# Editing a minibinder against a siphovirus-type tail component domain

The target is the Siphovirus-type tail component C-terminal domain-containing protein from a Hydrogenedentes bacterium, possibly just one domain of it.

Target sequence: MAITLGAVTFDDKHTTVREKQEEVGGRNERQIEIVGVILGESSLSDVESKLDAIADAASEEDYSAVLSVRAGRRLLVRRESFVREVARESLAGSFALKLAAKDPFEEASSTTNVNWTISISGATKAVSANGNVFSRPTITLVASGAVVNPSFSDGTRTIAFSGTVADGETLVLDAVTGLATLEDEDVTPYSSGLFPRISPEGTTLTYEDDDASSHAASVTVGFRDRWW

Starting binder: GEEESVTYYKVGNDPVARVDVDGDDGDEEYVIFLFYNKKKKKLLIVVIVDSDDDEIKIKFEPLPFDDFSSEEDLLEFFEDIVDDLLEDDD

Predicted starting complex, target first:
């Protein structure tokens, strides 16, 4: 399986990937080192262009770059350092790229979406992740009629929105970002509690709302499987 | 003891040797590339070391022009260089 960082694909013969986990401030930090050579190029310009592409594949400022070291899994990474050398007479180059992953667990390359139609307060939905650690869901609620004070619980964690979601409006409660939005407005100050987790062993989600609520919504629970 | 693997291959017609060295505990790793560009008649050694101080060191050692009479002679030369590089860590 070829290792990729953004649009860059690394040649297995010319590349070594090293992974480390370090504890920083009570949390594990995963570091990835990609080192290698660029050989067999016809011109110095080609060597330098390949080195430029590697350097540009990740940002020093944020964790927006996607690193894939195995099929179907990814890490979101930031560039910590990049060292390059060029051997002009040999038409060859070398590089060392150090990356940091904000989340040390690998996640699925695609999102799992579970649809759930709400027709009563107290409704439940069984959901399970396919990884080996818990996943953080993005819960999207589209109201049918006015939904008042909706909440979602996994049995120990409950995230609640204090307010009304009008007929046809969309509320997003996002455990990944910790934010809540209502029709693209930030309504995080009106959310309270702790976001549910989706367990590989299975999670029963419970929906509740107020007596005055419509008790009707289309819910999507989106998450990525995660692994050690 | 350290564990070593050596792979000999070609990029186009240019011979390459790759040496991977792993420590018993996996604490220190070396990757060495020996590359001979036949058109330029230049030999390049690239040594990449990840040491205990968390620094990656890359060293280029362009060698003087060599004109090898056979692939076997070049491979012997690669083997000598690899042996010298690994023995310097003793």

All structures and outcomes here were computed, and none was measured in an experiment.

## 1. V16F

Binder V16, on strand 2, rested against target loop residue L39. With phenylalanine there, predicted affinity fell. No reliable binding pose emerged, so the reason is uncertain, but the ring may have been too bulky for the space beside L39. The starting design remained the incumbent.

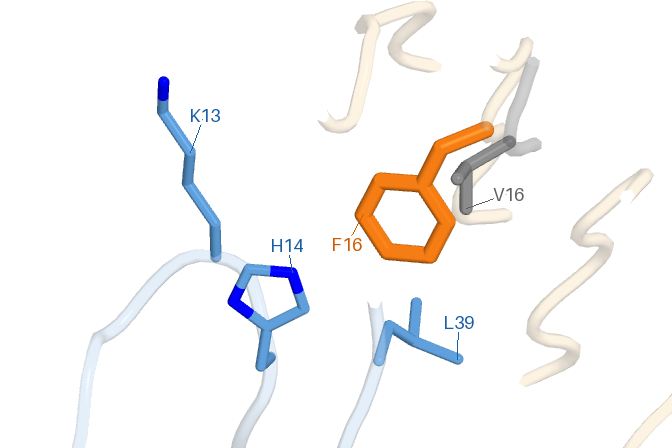
V16F near target K13, H14 and L39, with the old side chain in gray, the new one in orange and target residues in blue. The close-ups each come from a single predicted structure, whose polar contacts are dashed; the text goes by what most predictions agree on, which may be fewer bonds.

## 2. Y9F

On binder strand 1, Y9 lay against target K13 and H14 and hydrogen-bonded to H14. Removing its hydroxyl left computed binding about the same, and the incumbent stayed. Phenylalanine still touched K13 but lost H14, suggesting that this hydrogen bond was dispensable.

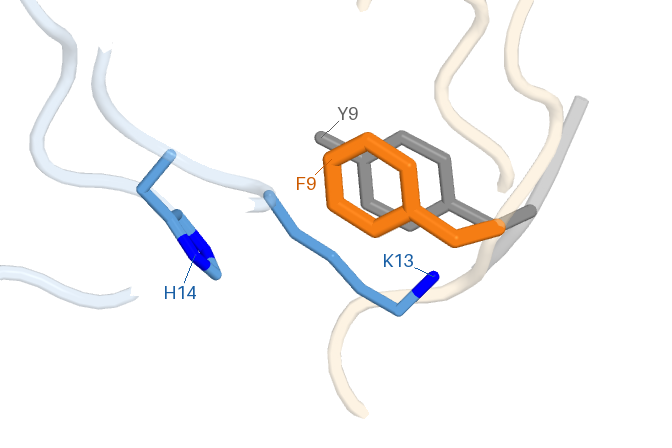
Y9F beside target K13 and H14.

## 3. R18T

Binder R18, on strand 2, hydrogen-bonded to target T16 and to the backbone of D12, K13 and T15. The threonine variant was strongly disfavored by the calculation and was dropped. It could not be placed on the target with confidence. Arginine can reach far and donate hydrogen bonds to several backbone carbonyls at once, which a short threonine probably could not reproduce.

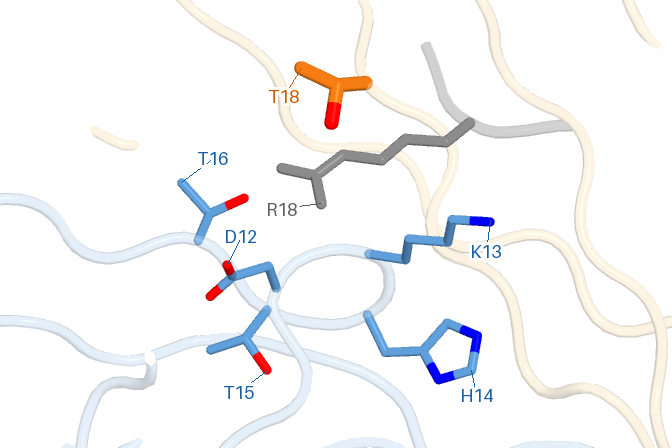
R18T laid onto the earlier design's pose, with target D12, K13, H14, T15 and T16.

## 4. F33A and F60M

Binder F33, on strand 3, touched target H14 and V37, while F60, on strand 5, covered target E85, V86, A87, G93 and S94. This design was a much poorer predicted binder than the incumbent. Its pose was too uncertain to read contacts from. Losing aromatic surface in separate parts of the interface was a plausible cause, though neither edit could be blamed individually.

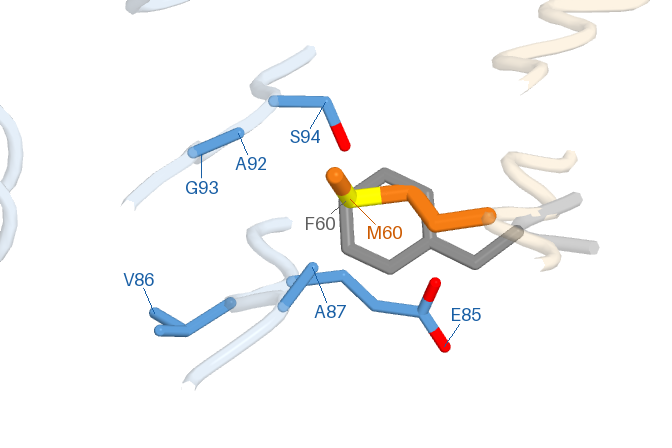
F60M with target E85, V86, A87, A92, G93 and S94.

## 5. I58V

I58, on binder strand 5, sat against target F95. Shortening it made little difference to predicted affinity, so the incumbent was kept. Valine only grazed target V35 and S94, while binder F33, F35 and N37 picked up contacts and some polar interactions elsewhere disappeared. Those changes may have balanced out.

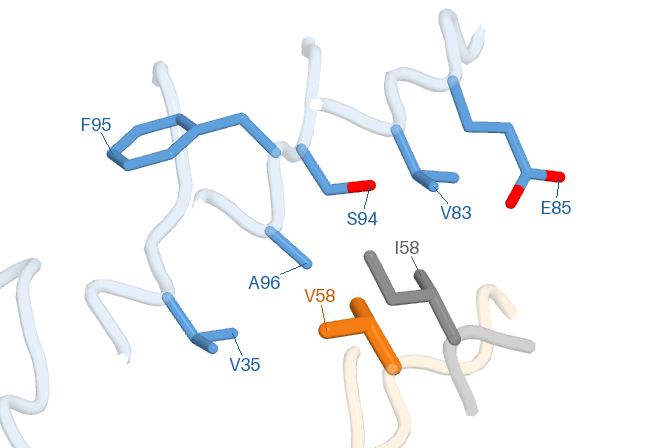
I58V among target V35, V83, E85, S94, F95 and A96.

## 6. D50L

Binder D50, on strand 4, touched target R18 and formed salt bridges with target R18 and K20, but also lay near the negatively charged target E33. Computed binding went up with leucine, and this design became the incumbent.

L50 still leaned on target R18, and the backbone of binder S51 gained a hydrogen bond to that arginine, although binder E29 lost its salt bridge to it. Relief of the repulsion from E33, together with the new hydrogen bond, may have outweighed the lost ion pairs. Exposed salt bridges often contribute little, because water competes for both charges.

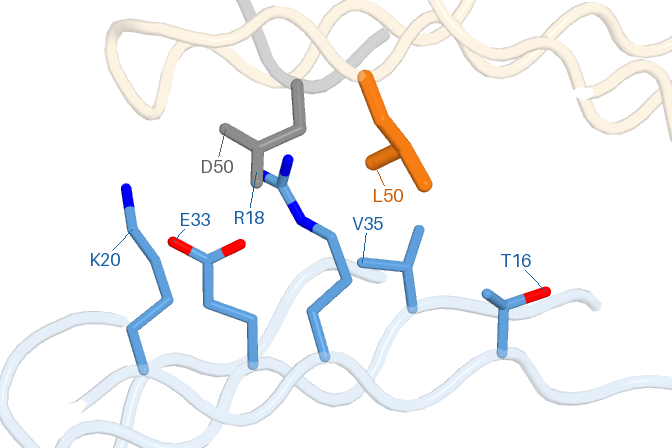
D50L with target T16, R18, K20, E33 and V35.

## 7. P62E

P62, on binder strand 5, had no consistent contact with the target. The calculation favored glutamate, and the edit joined D50L in the incumbent.

E62 nestled against target A87 and E89, hydrogen-bonding to S90 and to the backbone of E89 and S90. Engaging this loop apparently more than paid for placing a negative charge near E89. Replacing proline also restored a backbone NH, which may have suited the strand.

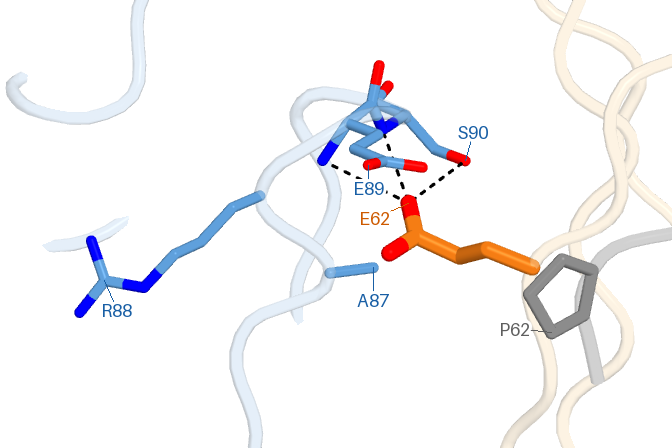
P62E beside target A87, R88, E89 and S90.

## 8. E29Q and S51N

In the incumbent, binder E29 on strand 3 only brushed target R18, and the contact of S51 on strand 4 with target R18 and K20 was similarly light. The pair was neither favored nor disfavored by the calculation and was not kept. Both replacements stayed peripheral, Q29 near target T16 and R18, and N51 near target R18 and K20. Swapping polar groups with so little contact probably changed little.

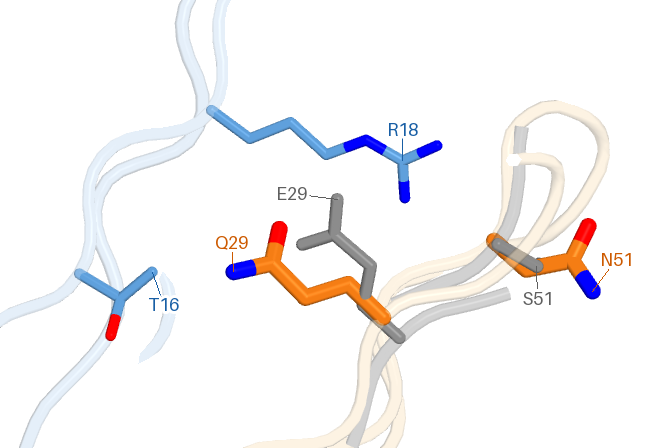
S51N and E29Q with target T16 and R18.

## 9. F35L

Binder F35, on strand 3, pressed against target L39. The leucine variant was expected to be a weaker binder, leaving the incumbent in place. L35 scarcely reached L39, and binder K40 and E62 lost their packing against target L91 and E89, respectively. The larger ring probably filled this space better and helped seat the nearby loop.

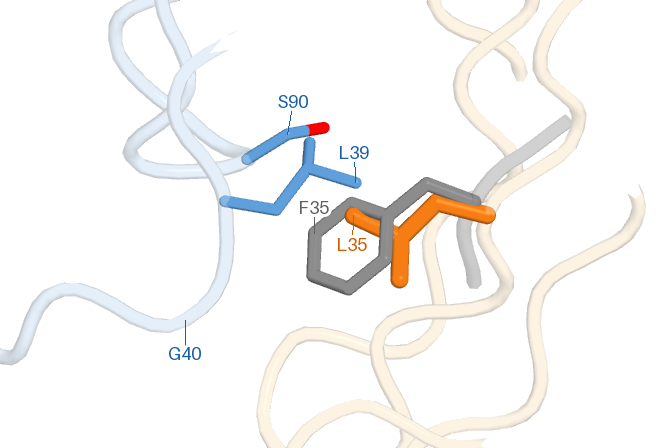
F35L near target L39, G40 and S90.

## 10. F33D

The ring of binder F33 lay against target H14 and V37. Predicted affinity fell sharply with aspartate, and the edit was discarded. D33 kept V37 but lost H14, and binder R18 gave up its hydrogen bonds to the backbone of target D12 and K13, reaching that of H14 instead.

A small charged group likely made a poor partner for a partly nonpolar surface. Together with design 4, this pointed to a need for hydrophobic bulk at binder position 33.

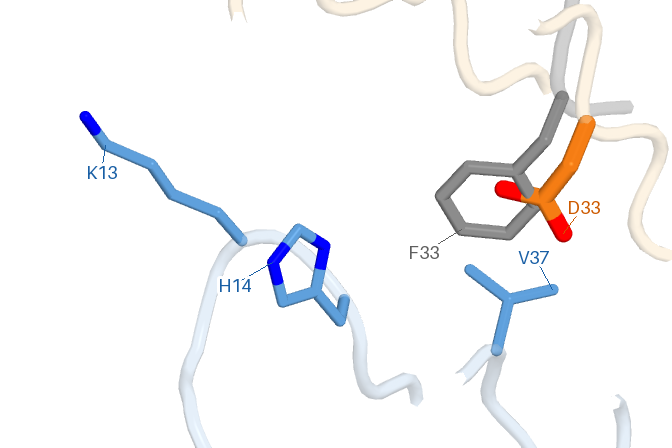
F33D with target K13, H14 and V37.

## 11. V11E and D83E

Binder V11, on strand 1, touched target L39, whereas D83, in the binder's helix, had no lasting target contact. Computed binding went down, and neither edit was retained. Neither glutamate engaged the target consistently, and the hydrogen bonds from binder Y9 to target H14 and from binder N37 to the target S90 backbone were lost. Giving up the nonpolar contact with L39 seemed the likelier cause, but the edits were not separated.

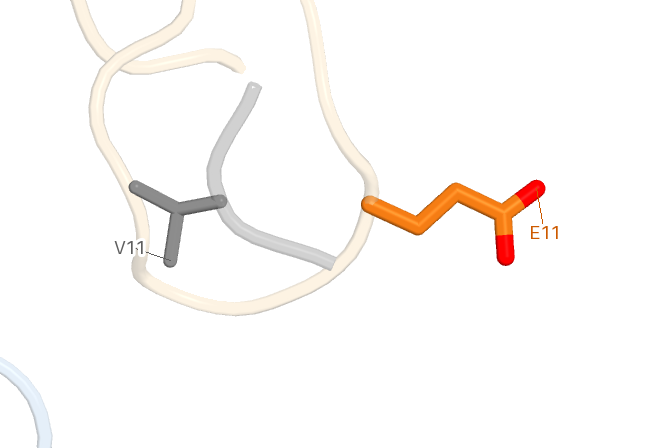
V11E with the old binder laid onto the new pose, and no target residue close enough to be drawn.

## 12. R18A

Binder R18 still held its hydrogen bonds along target D12, K13, T15 and T16. Alanine gave a far poorer predicted binder than the incumbent. A18 hardly touched T16 and the pose shifted, with binder V16 leaving target L39 and binder Y9 and N37 losing hydrogen bonds. Taken with R18T, this suggested that the arginine anchored the binder's position on the target.

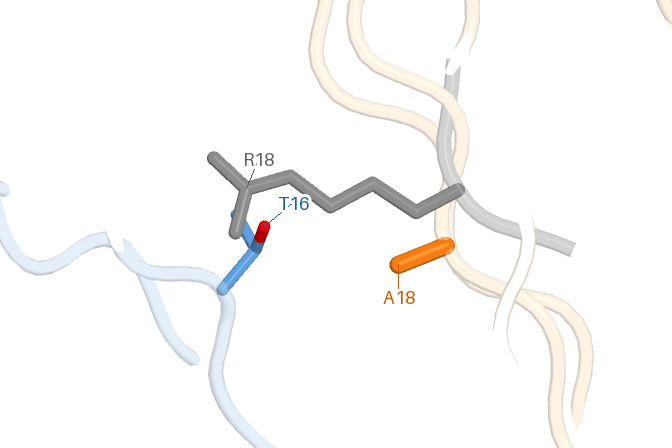
R18A near target T16, with the old binder laid onto the new pose.

## 13. L44F

L44, on binder strand 4, contacted target A87 and S90. Phenylalanine was disfavored by the calculation, so leucine stayed. The ring touched target E89 and S90 instead, and binder N37 lost its hydrogen bond to the S90 backbone. The extra bulk may have disturbed the fit against this loop.

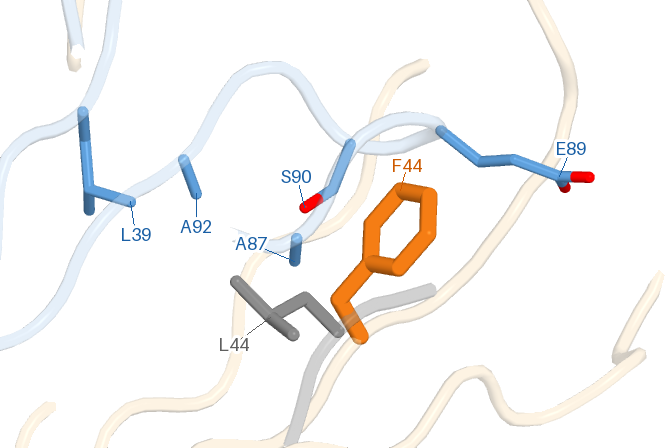
L44F with target L39, A87, E89, S90 and A92.

## 14. V11I

Binder V11 was still resting on target L39. With the slightly longer isoleucine, predicted affinity fell, and the incumbent stood. I11 kept L39 and also reached target H14 and G40, so the contacts did not explain the decline.

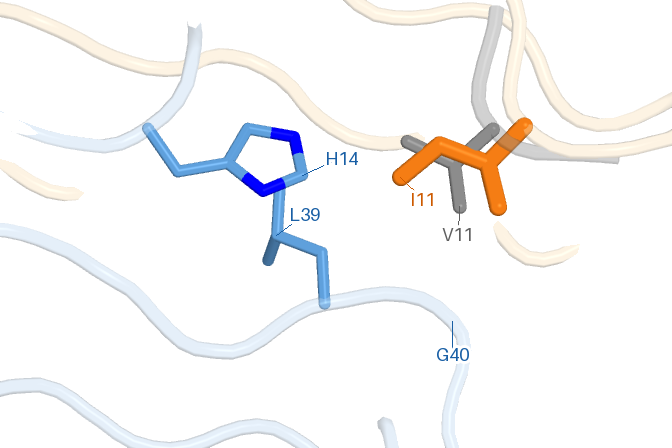
V11I beside target H14, L39 and G40.

## 15. K42I and F60I

Binder K42, on strand 4, lay against target E89 and formed a salt bridge with it. Binder F60 by then touched target E85 and A87. The design with both isoleucines was expected to be a stronger binder and became the incumbent.

I42 kept touching E89 without the salt bridge, and I60 retained only E85. The contacts offered no clear reason for the gain. Isoleucine's preference for β-strands might have helped, but neither edit was tested alone.

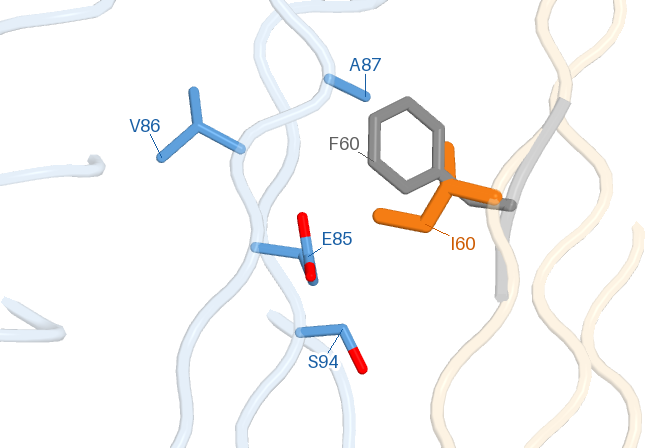
F60I with target E85, V86, A87 and S94.

## The resulting design

The best design combined D50L, P62E, K42I and F60I. It was a far better predicted binder than the start, with a confidently modelled interface.

Final binder: GEEESVTYYKVGNDPVARVDVDGDDGDEEYVIFLFYNKKKKILLIVVIVLSDDDEIKIKIEELPFDDFSSEEDLLEFFEDIVDDLLEDDD

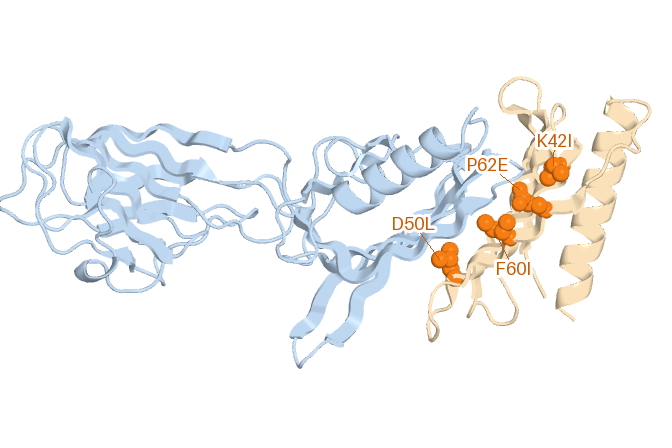
The final complex, with the target in pale blue, the binder in pale orange and the side chains that differ from the start as orange spheres.

## What the target wants from a binder

The predictions favored a β-sheet face anchored by arginine at binder position 18, hydrogen-bonding along target D12 to T16, and phenylalanine at 33, covering target H14 and V37. Designs lacking either suffered the largest predicted losses. Around target L39, the preferred binder residues were valine at 11 and 16 and phenylalanine at 35.

Leucine was favored over aspartate at binder position 50, near target R18, E33 and V35. At the target's E89–S90 loop, the calculation preferred a hydrogen-bonding glutamate at binder position 62 and leucine at 44. Isoleucines at binder positions 42 and 60 were favored as a pair, while positions 9, 29, 51 and 58 tolerated conservative changes.

The predictions argued against shortening the binder's arginine anchor, putting an acid at 33, shrinking 35, or adding bulk at 11, 16 or 44. They also gave no reason to preserve every salt bridge, since designs that gave some up were predicted to bind better.